The binder, an antibody Fv, covered a surface of glutaredoxin that ran from the end of a helix, through a tryptophan-bearing loop, to a pair of strands and the helices beside them.

Target sequence: MTDAVQQRIADIVNGNDVVLFMKGTPLFPQCGFSSRAIAILEHLGVAYDSVDVLQDQAIRQGIKAFSDWPTIPQLYVKGEFVGGSDIMMEMYEAGELQQLMADQGVAAAN

Starting Fv: VH: QVQLVQSGAEVKKPGSSVKVSCKASGGSFSDLNIHWVRQAPGQGLEWIGRISPEYGLTNYNQKFKGRATITADKSTSTAYMELSSLRSEDTAVYYCARRPLDLPGMLIYWGQGTLVTVSS VL: QIQLTQSPSSLSASVGDRVTITCSASSSVLFVYWYQQKPGKAPKAWIYYTKTLNSGVPSRFSGSGSGTDYTLTISSLQPEDFATYYCQQNRSHQRTFGGGTKVEIK

A model of the two together, with the target as the first chain:
Amino acid sequence: MTDAVQQRIADIVNGNDVVLFMKGTPLFPQCGFSSRAIAILEHLGVAYDSVDVLQDQAIRQGIKAFSDWPTIPQLYVKGEFVGGSDIMMEMYEAGELQQLMADQGVAAAN
Amino acid sequence: QVQLVQSGAEVKKPGSSVKVSCKASGGSFSDLNIHWVRQAPGQGLEWIGRISPEYGLTNYNQKFKGRATITADKSTSTAYMELSSLRSEDTAVYYCARRPLDLPGMLIYWGQGTLVTVSS
Amino acid sequence: QIQLTQSPSSLSASVGDRVTITCSASSSVLFVYWYQQKPGKAPKAWIYYTKTLNSGVPSRFSGSGSGTDYTLTISSLQPEDFATYYCQQNRSHQRTFGGGTKVEIK
């Protein structure tokens, strides 16, 4: 994998306020962890973008190195990696994920 | 249980290169990146780069791009950092470091450090 | 690359003093992470996600901040707290550290 793939990932996470790298899509998640991550984002009511890593092997391989995180899904806010499904759930249950989104001025989903 | 053991101290002349090793144990070698950080005497910490051992993916601090080369050997669970065209300001303790599986963003497991001295 | 400026670069304080260390980023970051380092040893992870204490870190330590301005506070300085403290950020996978703040006994 090369700097080009790392740059593509950087462009995605920096060009969008909230990005979830997942297996599948929000309507058709392809694993339980991705499904839980989407459910959390839907409950938060924030605008987000998703990237289906099953459709892009270069991204799937590169994102693990980019974040230093071995699993999918991966949540990015304002270009910074926050965590995967378990961390999202822990932060959501503690109200910390809600506070993070508010502090960063993340737009509400319509 | 995660342990990082580095190669011993080295004395080098300006213009040469050095290769420091970092053997990992107590966890999966391929699952997480190995990072390299240096600290010149009396100075702060400076990130050099990292490697993802599973696919050999590297990322470097731009300051070191072209001089630093980070590699990994999965069969020996060992990462390497090579720094070329050494100068006296490269005198530093070089650390390898890893994060835990359950916390992003923070380096928790550190090797013991390798002093590299560059003198004429 | 985001630069972190720590202030002060060093300070002298007495046991029991309240100590505040600042970390200023050249552009906004999501989180700041703090390390404690004693002479001759590798850094120890101290505070993550800006304010969450790592395991074993005494409750007299706290972290706060957002955007570009972050602090580490020691409410009542103890002898074991004399060390150098570094802030770190990891936005855009380009990890950088502050220059460090050395806390010395007065």

All structures and effects on binding were computed from a model of the interface, and none was measured. Binder residues carry the prefix H: (heavy chain) or L: (light chain) and target residues carry none, with numbering sequential along each chain.

Trial 1 introduced H:D31N/H:P104E into the starting design, and predicted binding became far looser. H:P104, in CDR-H3, had rested against W69, F81 and I87, whereas H:D31, in CDR-H1, had only grazed P70. The variant could not be placed reliably on the target. A carboxylate facing nonpolar side chains was a plausible cause, although the substitutions were not separated.

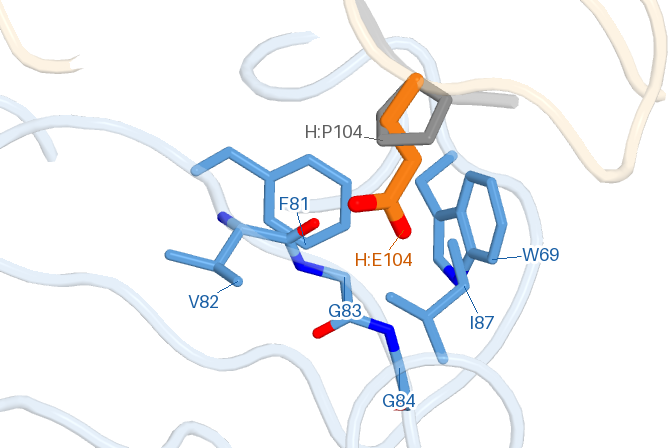
H:P104E laid onto the earlier pose near W69, F81 and I87, with the old side chain gray, the new one orange and target residues blue. These views use one predicted model apiece and draw its polar contacts as dashes; the text follows the consensus of the predictions, so the two can differ.

In trial 2, the H:L57Y/H:P104R/L:N54D variant showed much poorer predicted binding. H:L57, in CDR-H2, had lain against M1 and A65, and L:N54, in CDR-L2, had made no lasting contact. No dependable pose emerged. Suspicion again fell on a charged replacement for H:P104, this time a positive one, without clearing the other substitutions.

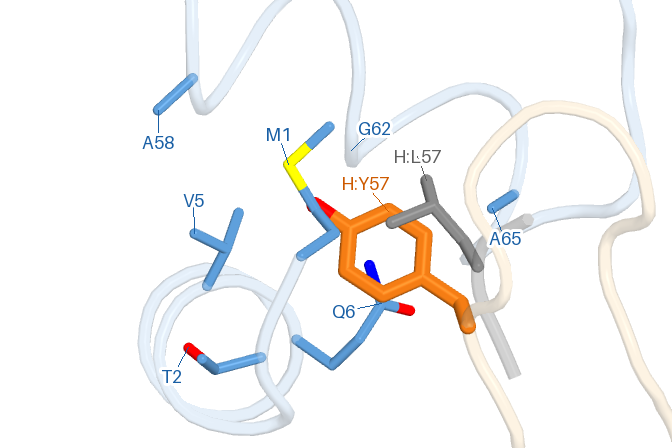
H:L57Y with target residues M1, Q6 and A65.

Trial 3 tested L:R91K, and predicted affinity went up. In CDR-L3, lysine kept the hydrogen bond that arginine had made to the K78 backbone and added packing against E80. Its slimmer tip may have fitted more easily beside that acidic strand residue while preserving the positive charge. This variant became the running best.

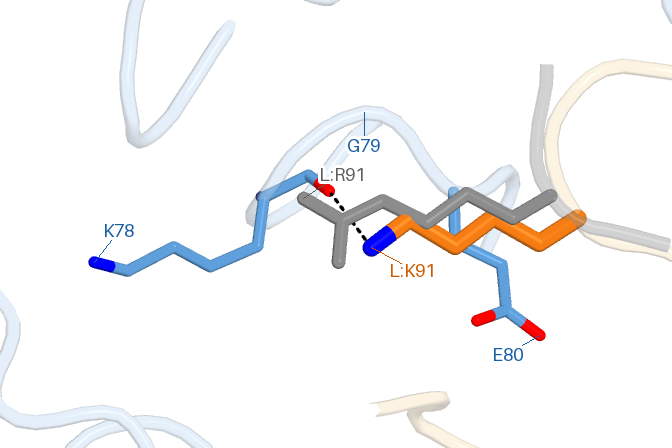
L:R91K beside K78, G79 and E80.

Swapped into the running best in trial 4, H:D102I severely impaired modelled binding. Aspartate and isoleucine alike only brushed W69 and I87 from CDR-H3, so direct contacts did not explain the drop. Elsewhere, H:N33 lost its hydrogen bond to the A65 backbone and its own backbone bond to D68. H:R50 gained a salt bridge with D68, L:F31 gained packing on L100 and L:H93 gained a hydrogen bond to the F66 backbone, but these apparently did not compensate.

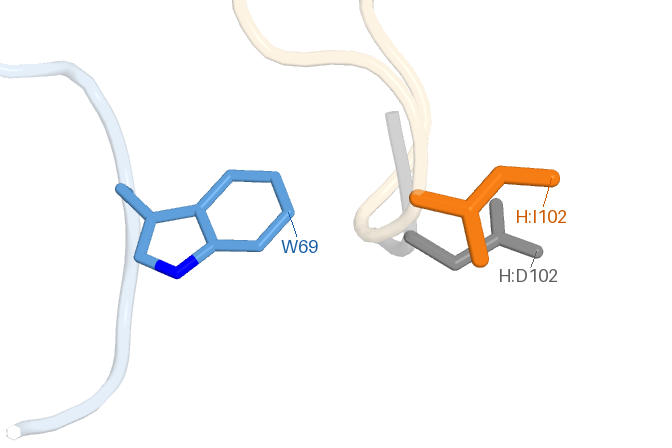
H:D102I next to W69.

For H:D31S/H:L32Y, in trial 5, binding was expected to be weaker than the running best's. Serine gave up the light contact of H:D31 with P70, while tyrosine packed against P70 where H:L32 had merely skimmed D68 and P70. Closer contact between CDR-H1 and this target loop thus brought no net benefit, though the cost could not be assigned to either substitution.

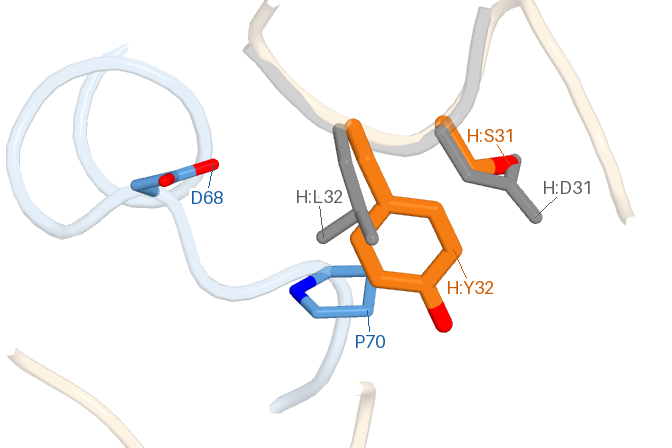
H:D31S/H:L32Y alongside D68 and P70.

For H:R99H/H:D102E/L:F31G, in trial 6, computed binding was far lower, and the model settled on no trustworthy pose. H:R99, in CDR-H3, had formed a salt bridge with D68, hydrogen-bonded to its backbone and packed against D68 and W69. Histidine, shorter and mostly neutral, was unlikely to reproduce this. Glycine also removed the CDR-L1 ring that had met V82, and glutamate lengthened a side chain in marginal contact with W69 and I87. Any of these could have contributed.

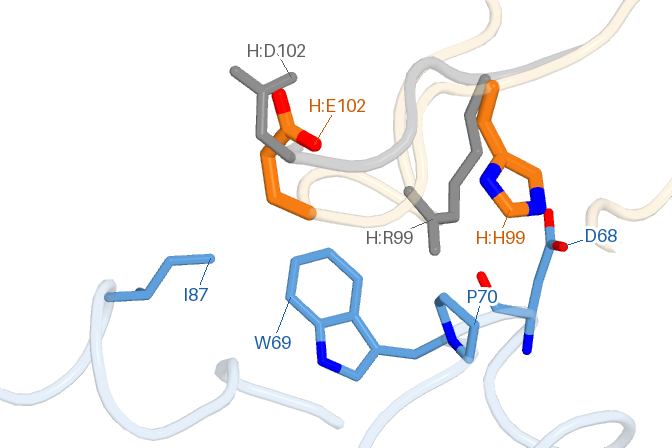
H:R99H/H:D102E laid onto the earlier pose, with D68, W69, P70 and I87.

When H:L101Y/L:L30F was introduced in trial 7, the model predicted far looser binding. H:L101, in CDR-H3, had scarcely reached W69 and P70. By contrast, L:L30, in CDR-L1, had nestled among V77, E80, L100 and Q104, with its backbone hydrogen-bonded to E80. The variant had no reliable pose, but these earlier contacts made the light-chain substitution the likelier cause.

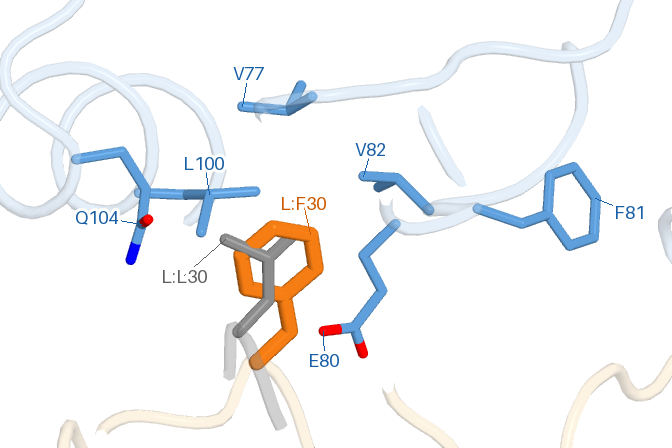
L:L30F among V77, E80, L100 and Q104.

The H:L57Y/H:M106I variant of trial 8 showed better predicted binding. Tyrosine packed against A65 as leucine had, and neither methionine nor isoleucine at H:106, in CDR-H3, made steady contact with the target. The contacts therefore left the gain unexplained, although a broader face against the helix or an indirect effect on CDR-H3 shape was conceivable. Both substitutions were carried forward.

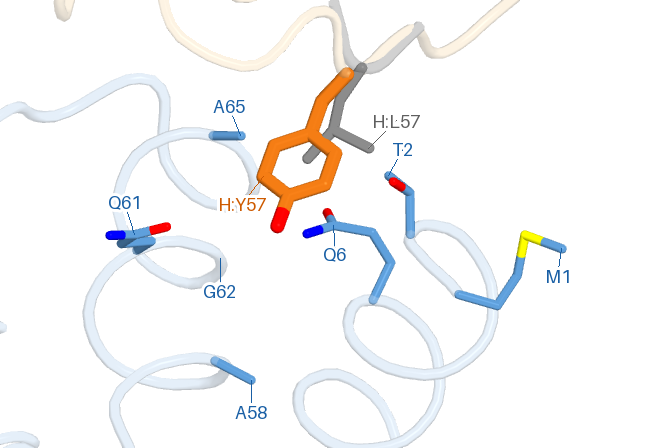
H:L57Y near M1, Q6, Q61 and A65.

Placed alone in the running best in trial 9, L:L30F sharply impaired predicted binding. Leucine's packing among V77, E80, L100 and Q104 and its backbone bond to E80 gave way to a complex that could not be modelled with confidence. Since phenylalanine is also hydrophobic, the site probably selected for size and shape, accepting a branched aliphatic side chain more readily than a rigid ring.

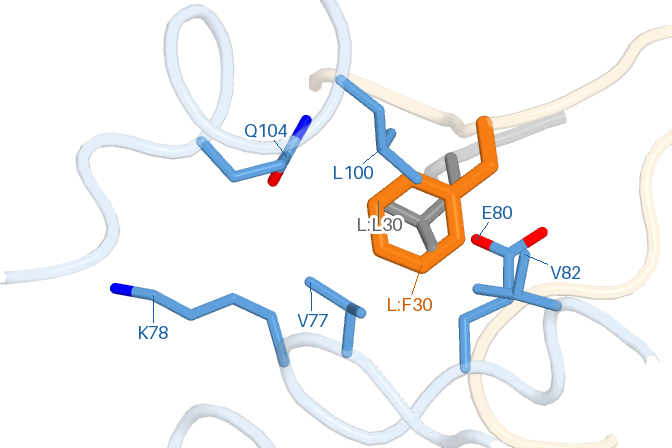
L:L30F with V77, K78, E80, V82, L100 and Q104.

In trial 10, H:Y57L/H:L103D/L:L30Y was expected to bind far more weakly than the running best. It restored leucine at the position facing A65, put a charge where H:L103 of CDR-H3 had lightly touched W69, and brought another ring to the L:L30 site between strand and helix. No credible pose resulted. This fitted crowding at L:30, but did not isolate it.

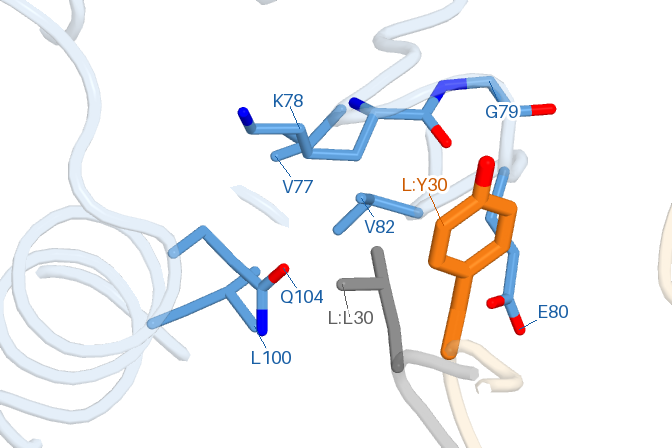
L:L30Y laid onto the earlier pose near V77, E80, L100 and Q104.

With H:D31N/H:L32V/H:L103R, in trial 11, computed binding was higher. The substituted residues stayed peripheral: H:N31 grazed D68 as well as P70, H:V32 kept only a faint contact with D68, and H:R103 brushed W69 as leucine had. Elsewhere, H:Y55 gained packing against K64 and A65, and H:Y57 against Q6, while H:N33 and H:H35 lost side-chain hydrogen bonds to D68. The gain may have reflected a resettling of CDR-H2 on the target, and no single substitution could be credited. All three entered the running best.

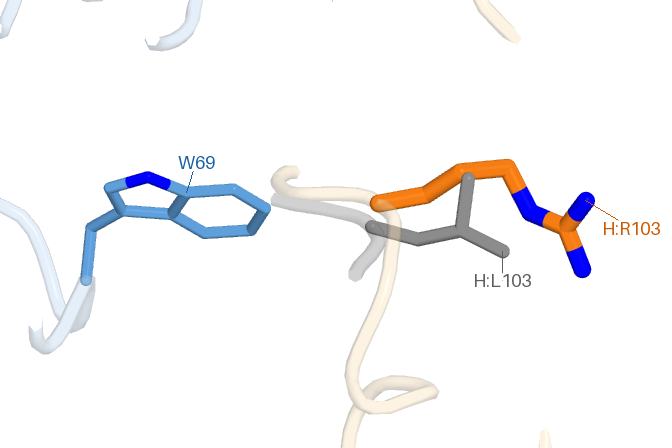
H:L103R beside W69.

On introducing H:Y57L/L:K51N in trial 12, predicted binding held about steady. Leucine lay against Q6 and A65, where tyrosine had met M1 and Q6. In CDR-L2, L:N51 just reached E96, whereas lysine had made no stable contact, and L:K91 lost its hydrogen bond to the K78 backbone. Unless the substitutions offset each other, H:57 tolerated either side chain, which cautioned against crediting trial 8 to tyrosine alone. The running best was retained.

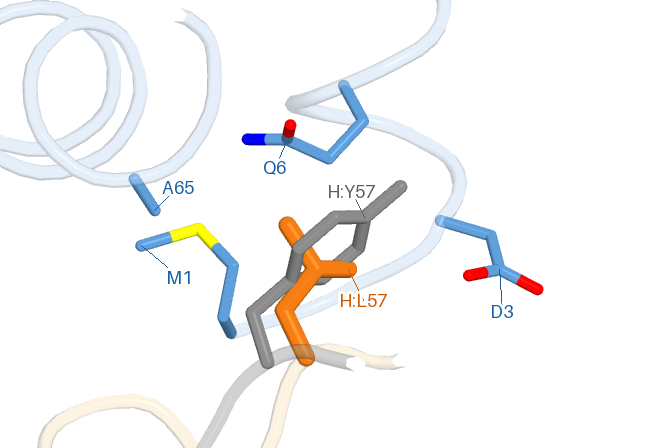
H:Y57L with M1, D3, Q6 and A65.

The H:P104D variant of trial 13 showed much poorer modelled binding. Aspartate still met W69 and F81, but it lost proline's contact with I87 and brought a negative charge close to D68. L:Y49 also lost its hydrogen bond to the V82 backbone. Repulsion may have added to the penalty, yet variants with glutamate or arginine here had also fared very badly. The more general inference was that this nonpolar patch favored a compact, uncharged residue, with proline perhaps also holding the loop in shape.

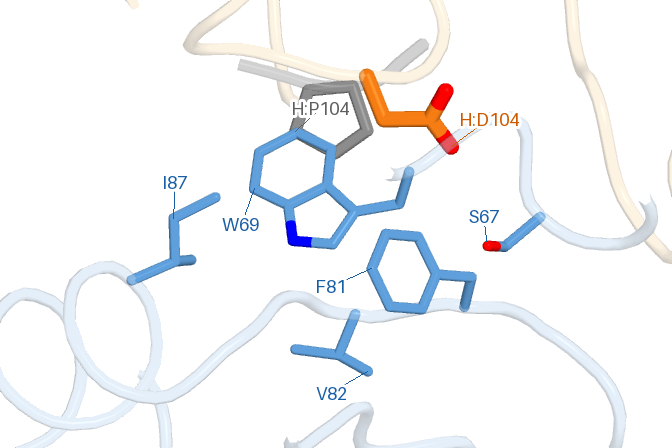
H:P104D near S67, W69, F81, V82 and I87.

Trial 14 tested L:L30Y alone, and predicted affinity went steeply down. As with phenylalanine, no reliable pose remained once the leucine among V77, E80, L100 and Q104 was replaced. Rings with and without a hydroxyl had now each been damaging on their own, which pointed to aromatic bulk as the shared problem.

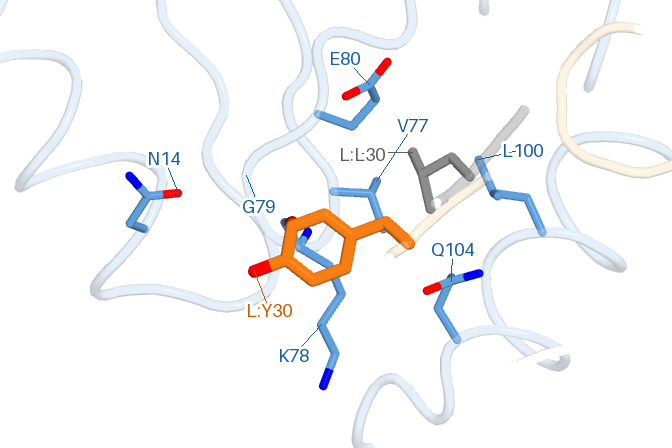
L:L30Y among V77, K78, E80, L100 and Q104.

Swapped into the running best in trial 15, H:N33K greatly impaired computed binding. In CDR-H1, asparagine had packed against D68 and bonded to it through its own backbone. Lysine kept the packing and formed a salt bridge in place of that bond, and H:H35 regained its hydrogen bond to D68. However, H:Y55 lost its packing against M1, K64 and A65. Accommodating the longer side chain may have displaced CDR-H2, at a cost that the new charge pair did not repay.

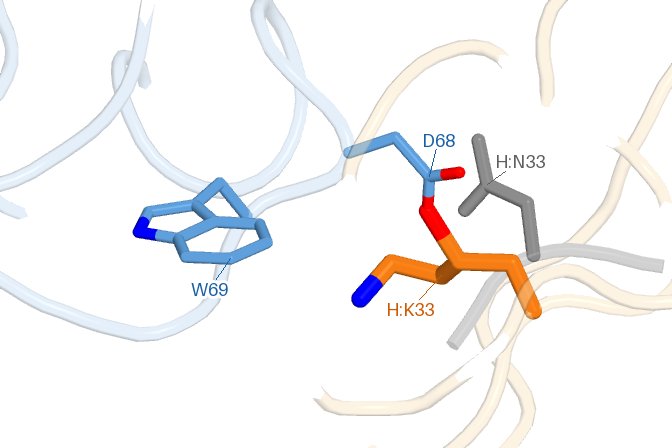
H:N33K beside D68 and W69.

The best design overall was that of trial 11, which carried H:D31N/H:L32V/H:L57Y/H:L103R/H:M106I/L:R91K. It was predicted to bind far better than the starting design, and its interface was modelled with confidence.

Final Fv: VH: QVQLVQSGAEVKKPGSSVKVSCKASGGSFSNVNIHWVRQAPGQGLEWIGRISPEYGYTNYNQKFKGRATITADKSTSTAYMELSSLRSEDTAVYYCARRPLDRPGILIYWGQGTLVTVSS VL: QIQLTQSPSSLSASVGDRVTITCSASSSVLFVYWYQQKPGKAPKAWIYYTKTLNSGVPSRFSGSGSGTDYTLTISSLQPEDFATYYCQQNKSHQRTFGGGTKVEIK

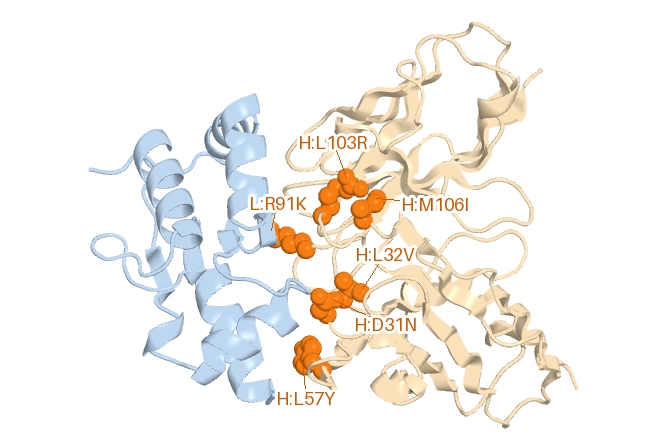
The final complex, with the target pale blue, the binder pale orange and side chains that differ from the start shown as orange spheres.

Taken together, the predictions favored compact nonpolar residues at the target's hydrophobic sites: leucine at L:30 among V77, E80, L100 and Q104, and proline at H:104 against W69, F81 and I87. Around D68 they favored a short, polar asparagine at H:33 and, on less direct evidence, a long cationic arginine at H:99. Lysine was preferred to arginine at L:91, beside K78 and E80, and aspartate to isoleucine at H:102 despite its scant contact. Aromatic packing by H:Y55, H:Y57, L:F31 and L:Y49, with hydrogen bonds from H:R50, L:Y49 and L:H93 to the target backbone, completed the interface, although leucine appeared acceptable at H:57 and none of these residues was varied alone. The predictions disfavored aromatic rings at L:30, charge at H:104, and a salt bridge from H:33 that came with the loss of neighboring packing.